Biochemist: The target is a 4-oxalocrotonate tautomerase from unclassified Spirochaetota, and the binder is a 92-residue minibinder.

Target: MPLVKISMRDTNPAANRDAKKKLLDILHDALVEVFKIPDFDRSQRLEIYAPDDFELPSNKTPDAMLIEITAFPGRTTDTKKTLYRSIVDRIHAGFGIPSNDITIVIYEPGLECWGIRGGQIAAEVDMGFNLKV

Starting design: GDLEERFKELFKKLKEEFRDNEDAYEYLLELMYSFDDNYGGFDEEEFVEKFFEFVGLVLDLFEENGVDEELTREFRELMLEFFEIALRRIRQ

A model of the two together, with the target as the first chain:
């Protein structure tokens, strides 16, 4: 269920067509390995901005990224530290983007904040599979 | 009868089993929702592979949390019944 959003300028080395796939694979592989999600659980989107629409502080290069991950609560601080390190190191190795340019924020709203299964609240959903084959 | 109803009853018992580790229960729910949201799009080969990946993650969680062996057995039985029904429908 982790929902990933990656924001960057259209000039970012990861923003070209072939590079987008590589970036999305890096994020997904890190989540599978560290957060122990199933490999098929892949919900990711990119937000690509013109430079004037993605303002950066003076301590960032133009290649800076903001990575927002929304997930169910329950992972430990140590698991999150491992995830941050994994993502930053893989993006740096894959694209040459400075590690300081990569900002990661995790949102862990309680189960009452998840509308799922056709508009049901996750905190109150009875567990039964939908046999829709 | 109804497989869905039997899952609901099992999860009442599992919620109580995890009463002292709410974080682990929330992870269990995340795994279940992830599979439920995705399996309808799998072909037969994907379904077989990804079903056992998913069940493996849940059973690992049960072992790590000392879940009662009878509840674990009930989960396996219900998941195998689900597997047979879903696989037959995919093959049609």
């Amino acid at each position: 269920m982790p929902l990933v959003k990656i924001s960057m300028r259209d000039t970012n080395p990861a923003a070209n067509r072939d590079a987008k796939k590589k970036l999305l694979d890096i994020l997904h592989d890190a989540l599978v390995e560290v957060f122990k999600i199933p490999d098929f659980d892949r919900s990711q989107r990119l937000e690509i901005y013109a430079p004037d629409d993605f303002e950066l502080p003076s301590n960032k290069t133009p290649d800076a990224m903001l990575i927002e991950i929304t997930a169910f609560p329950g992972r430990t601080t140590d698991t999150k530290k491992t995830l941050y390190r994994s993502i930053v190191d893989r993006i740096h190795a894959g694209f040459g983007i400075p590690s300081n340019d990569i900002t990661i924020v995790i949102y862990e709203p309680g189960l009452e904040c998840w509308g799922i299964r056709g508009g049901q609240i996750a905190a109150e959903v009875d567990m039964g599979f939908n046999l829709k084959v | 009868g109804d497989l869905e109803e039997r899952f609901k009853e099992l999860f009442k018992k599992l919620k109580e089993e995890f009463r002292d580790n709410e974080d682990a229960y929330e992870y269990l729910l995340e795994l279940m929702y992830s599979f439920d949201d995705n399996y309808g799009g799998f072909d037969e080969e994907e379904f077989v592979e990804k079903f056992f990946e998913f069940v493996g993650l849940v059973l690992d969680l049960f072992e790590e949390n000392g879940v009662d062996e009878e509840l674990t057995r009930e989960f396996r039985e219900l998941m195998l019944e689900f597997f047979e029904i879903a696989l037959r429908r995919i093959r049609q």

How do they sit together?

Structural biologist: The structures are predictions, and every effect on binding comes from calculation rather than experiment. The binder's helix 2 runs across the site, touching target P38, F40, F72, R75 and R117. Helix 1 lies against target residues 126 to 129, helix 3 against 38 to 40, and helix 4 against F129, L131 and V133. This design is our first reference.

Biochemist: What does M32P do to the binder?

Structural biologist: Predicted binding is far weaker. M32, in helix 2, rests against target M127 and F129, whereas the mutant has no reliable placement. Proline lacks the backbone NH a helix needs, so it probably distorts this one.

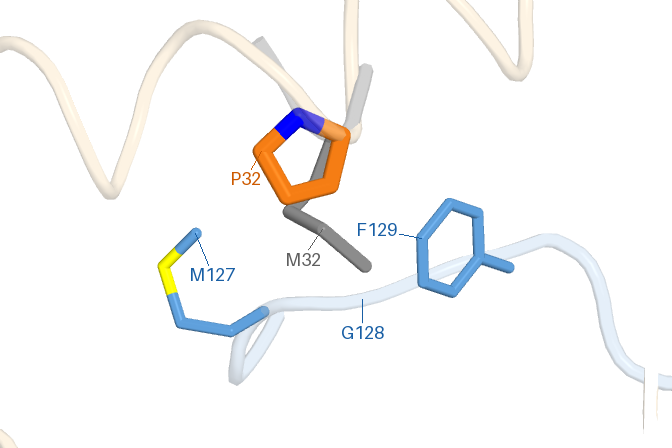
M32P near target M127 and F129, with the old side chain gray, the new one orange and target residues blue. The close-ups each come from a single predicted structure, whose polar contacts are dashed; the text follows the consensus of the predictions, so the two can differ.

Biochemist: And Y27W with M32K?

Structural biologist: That ranks lower. Y27, also in helix 2, hydrogen-bonds to the backbone of target K36 and touches R75. The mutant's position is too uncertain to read contacts from. Lysine would bring charge to a greasy patch, but either replacement could be responsible.

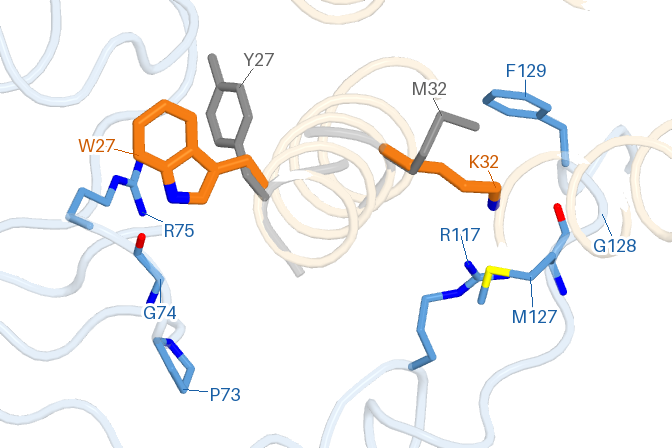
M32K and Y27W with target R75, M127 and F129.

Biochemist: What about F42W?

Structural biologist: The modelled interaction gets stronger, and this becomes the reference. Both rings at this loop position lie against target F40. The larger indole may cover it better, but the contacts don't settle that, and binder D36 and F54 each lose an interaction.

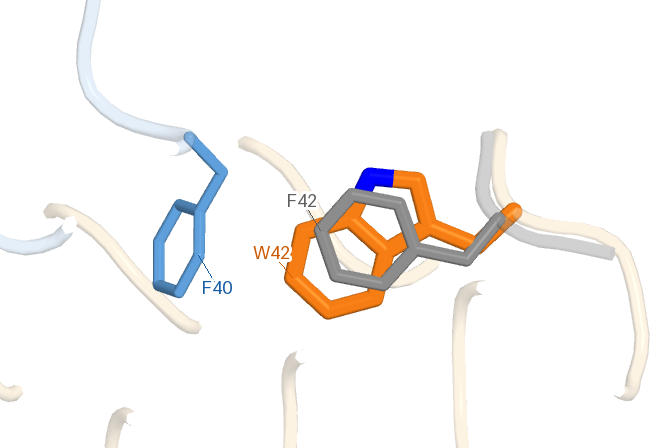
F42W beside target F40.

Biochemist: How do E4R and L57M fare together?

Structural biologist: The mutant ranks higher, so both are kept. In helix 1, arginine retains the contact with target G128 and adds a salt bridge to D126, an acid that glutamate would tend to repel. In helix 3, methionine touches target P38 as leucine does. The charge pairing is a plausible explanation, though neither replacement is isolated.

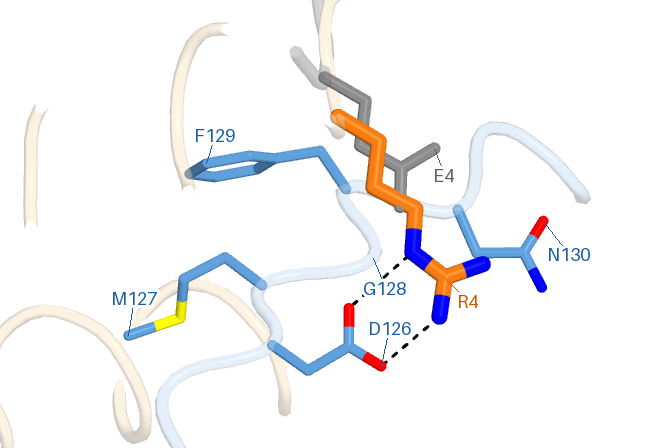
E4R near target D126 and G128.

Biochemist: What happens with M32F?

Structural biologist: Predicted binding is about the same, and M32 stays. Phenylalanine keeps the contact with target M127 but loses F129. Another large hydrophobic side chain seems acceptable here.

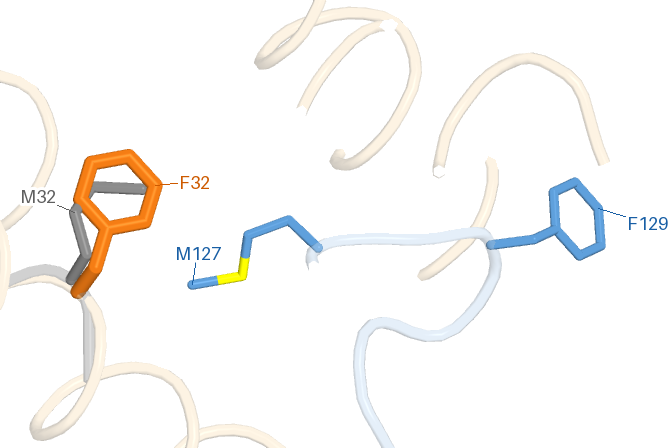
M32F with target M127 and F129.

Biochemist: And R89P?

Structural biologist: The ranking hardly moves, so the reference stands. R89, in helix 4, lies against target L131 and hydrogen-bonds to its backbone, while proline only grazes K132 and V133. Those arginine contacts appear dispensable, and a proline so near the binder's end may disturb little.

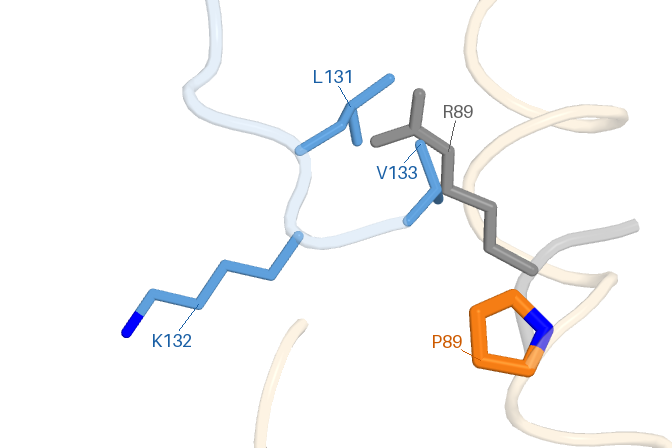
R89P near target L131, K132 and V133.

Biochemist: What do F7I and D36L do?

Structural biologist: They weaken the modelled interaction and are dropped. In helix 1, isoleucine keeps phenylalanine's contact with target F129 and adds M127. In helix 2, D36 only brushes target R117, F129 and N130 in this reference, whereas leucine settles against R117 and F129. The added contacts don't explain the decline. Losing an aromatic ring, or an acid near arginine, might.

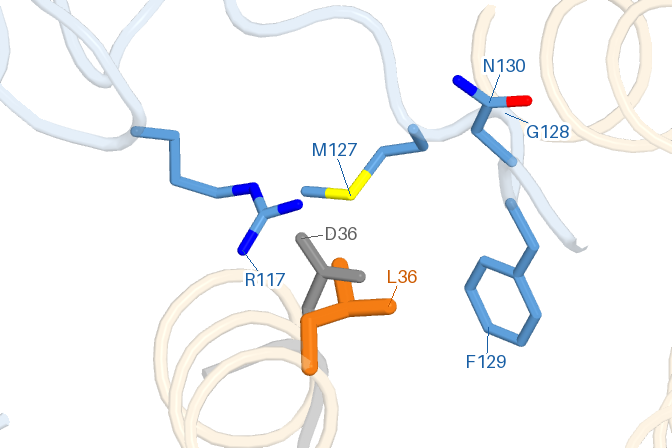
D36L near target R117, F129 and N130.

Biochemist: How about R4H with Y25R?

Structural biologist: There is no real change in rank, and neither is kept. Histidine trades the salt bridge to target D126 for hydrogen bonds to the backbone of G128 and F129, which may compensate. In helix 2, Y25 skims target V125, and arginine finds no lasting partner.

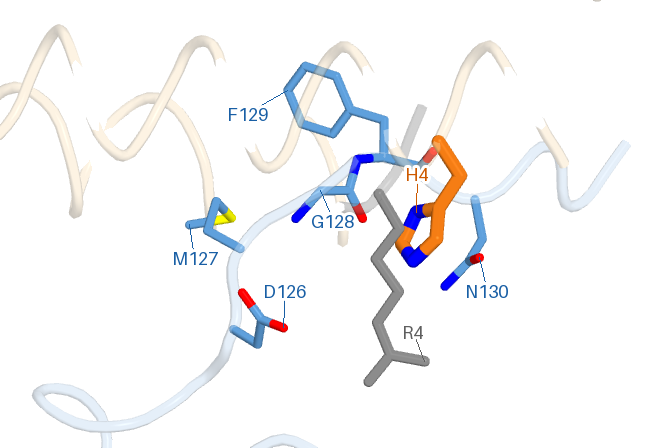
R4H near target D126, G128 and F129.

Biochemist: And F11V with E30P?

Structural biologist: This mutant ranks far lower. In the reference, F11 in helix 1 touches target V125, while E30 lies against M1 and F72 and forms a salt bridge with R75. No trustworthy arrangement emerges for the mutant. Proline in the middle of helix 2 is a likely cause, though the smaller valine may contribute.

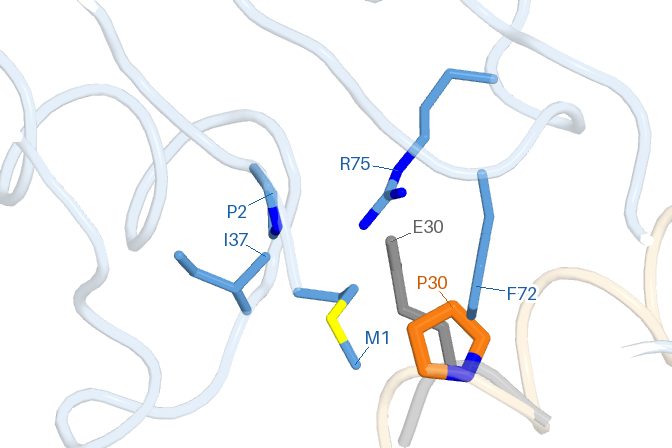
E30P with target M1, F72 and R75.

Biochemist: What does Y27W do by itself?

Structural biologist: Predicted binding is weaker, so tyrosine stays. Tryptophan touches target K36 and R75 but loses the hydrogen bond to the K36 backbone, and binder Y39 and R89 lose hydrogen bonds too. Tyrosine's hydroxyl seems to matter more than ring size. This replacement could also account for some of the earlier decline alongside M32K.

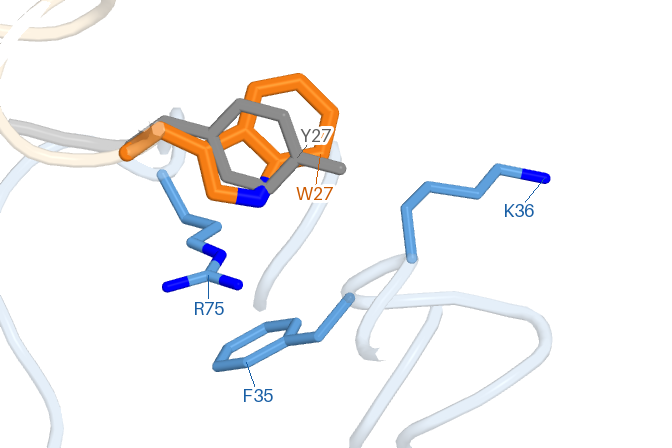
Y27W beside target K36 and R75.

Biochemist: What about G1S and S34A?

Structural biologist: The modelled interaction strengthens, giving a new reference. Neither residue at the binder's first position makes steady target contact. In helix 2, alanine still touches target D41 but gives up serine's hydrogen bond, and binder E30 now sits near that like-charged acid. The contacts don't explain the gain. Alanine's preference for helices might, though the replacements aren't separated.

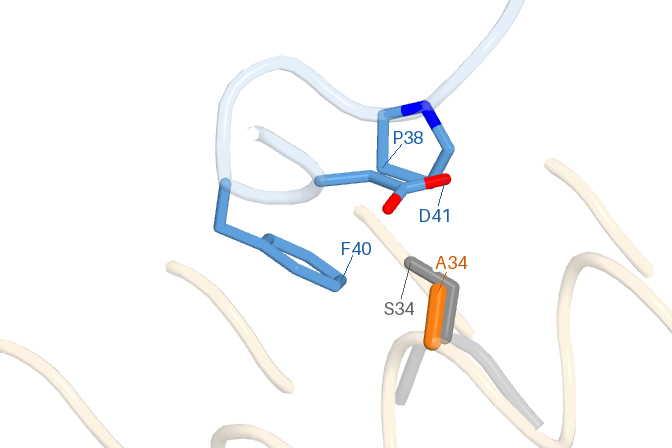
S34A near target P38, F40 and D41.

Biochemist: And K8R with E26A?

Structural biologist: The pair ranks higher and is carried forward. In helix 1, lysine merely touches target D126, whereas arginine forms a salt bridge with it and reaches G128. In helix 2, alanine contacts target F72 in place of glutamate's contact with L111. Better charge pairing could help, as could removing an acid from hydrophobic surroundings.

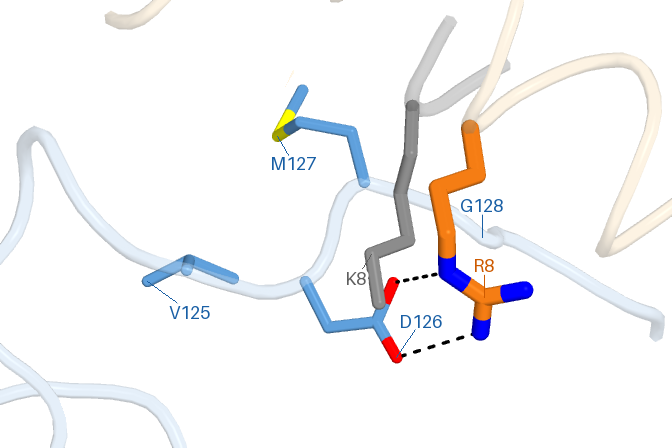
K8R near target D126 and G128.

Biochemist: How do L31Q and R89K turn out?

Structural biologist: Predicted binding is much weaker, and both are discarded. L31, in helix 2, rests on target P38, which the polar glutamine scarcely reaches. Lysine touches target L131 instead of V133 and loses arginine's hydrogen bond to the V133 backbone. Since an earlier reference tolerates proline at 89, I suspect L31Q, without proof.

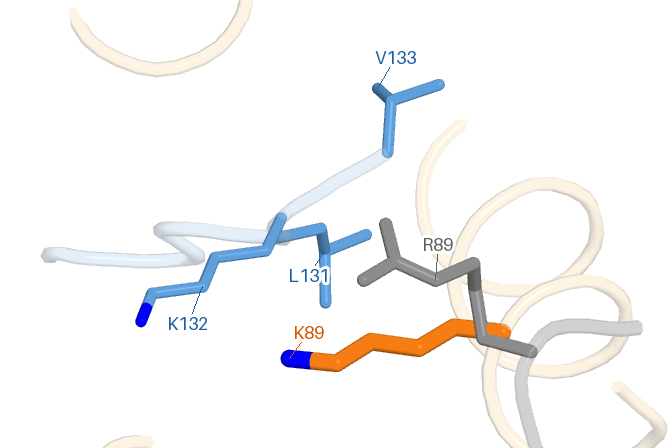
R89K near target L131, K132 and V133.

Biochemist: What comes of R4E with Y33L?

Structural biologist: They rank about level with the reference, which stays. Glutamate loses the salt bridge to target D126 and touches N130 instead. In helix 2, leucine retains tyrosine's contacts with target F72, I116 and M127 and its backbone hydrogen bond to R117, but loses M1, V125 and the hydrogen bond to A122. New contacts from binder K15 and L29 may compensate. Neither R4 nor Y33 looks indispensable.

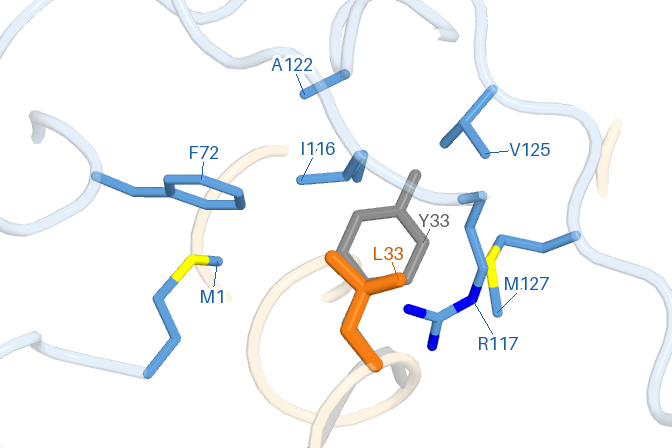
Y33L among target F72, I116, R117 and M127.

Biochemist: And R8N with L29F?

Structural biologist: The modelled interaction gets far weaker, so neither is kept. Asparagine still touches target D126 but loses the salt bridge and the G128 contact. In helix 2, leucine touches target M127, while phenylalanine also reaches F72, I116 and A122. Binder Y33 meanwhile loses target F72 and its hydrogen bond to R117. Crowding by the new ring, the lost charge, or both could be the cause.

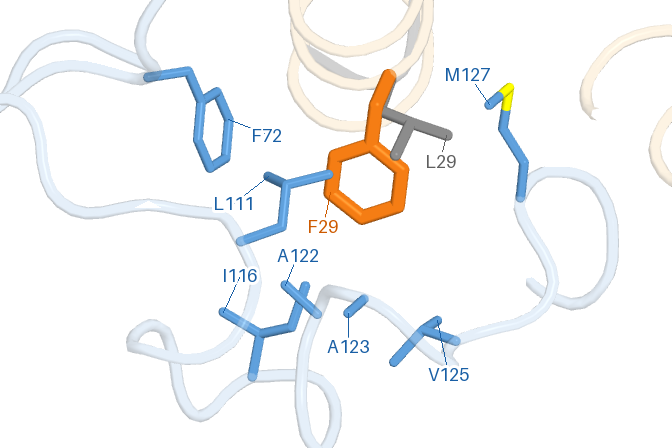
L29F among target F72, I116, A122 and M127.

Biochemist: What about A26V with W42L?

Structural biologist: Predicted binding is essentially unchanged, and the reference holds. Valine keeps the contact with target F72 and adds L111, while leucine has no steady hold on F40. Binder E53 now touches target P38, D39 and F40, so gains may offset losses.

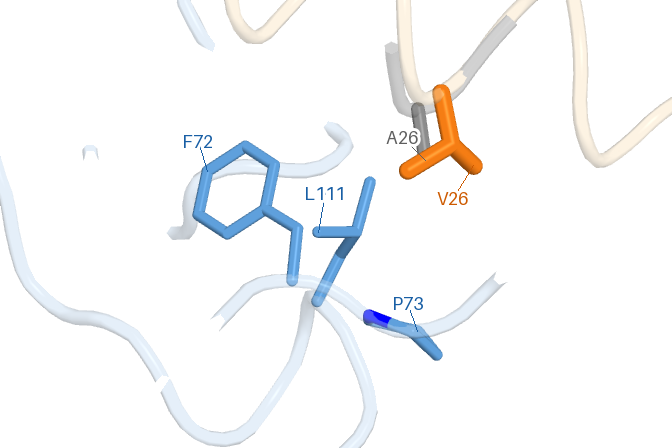
A26V near target F72, P73 and L111.

Biochemist: Which design is best overall?

Structural biologist: The one carrying G1S, E4R, K8R, E26A, S34A, F42W and L57M. It ranks far higher than the start, and its interface is predicted with confidence.

Final design: SDLRERFRELFKKLKEEFRDNEDAYAYLLELMYAFDDNYGGWDEEEFVEKFFEFVGMVLDLFEENGVDEELTREFRELMLEFFEIALRRIRQ

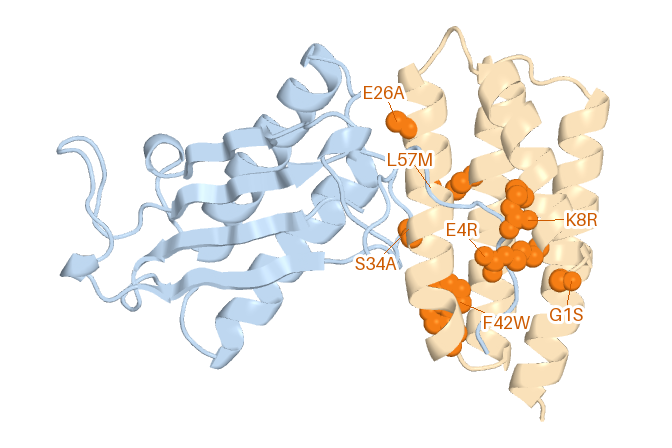
The final complex, with the target pale blue, the binder pale orange and side chains that differ from the start as orange spheres.

Biochemist: So what does this target want from a binder?

Structural biologist: The predictions favor an intact helix 2 carrying most of the interface. Its hydrophobic residues are leucine at 31 against target P38, leucine at 29 against M127, methionine or phenylalanine at 32 against M127, and tyrosine, or possibly leucine, at 33 against F72 and I116. On the polar side, Y27 hydrogen-bonds to the target's K36 backbone, E30 pairs with R75, and D36 and D37 pair with R117.

Around that core, the favored design has arginines at 4 and 8 facing target D126, although 4 accepts alternatives, and small residues at 26 and 34. Tryptophan at 42 covers target F40 and ranks above phenylalanine, but may be replaceable. Helix 4 meets target L131 and V133, with some freedom at 89.

The predictions argue against proline within helix 2 and tryptophan at 27. On evidence from paired replacements only, they also discourage polar residues at 31 or 32, a bulky ring at 29, and losing the positive charge at 8 or the acid at 36. Extra contacts alone do not ensure stronger predicted binding.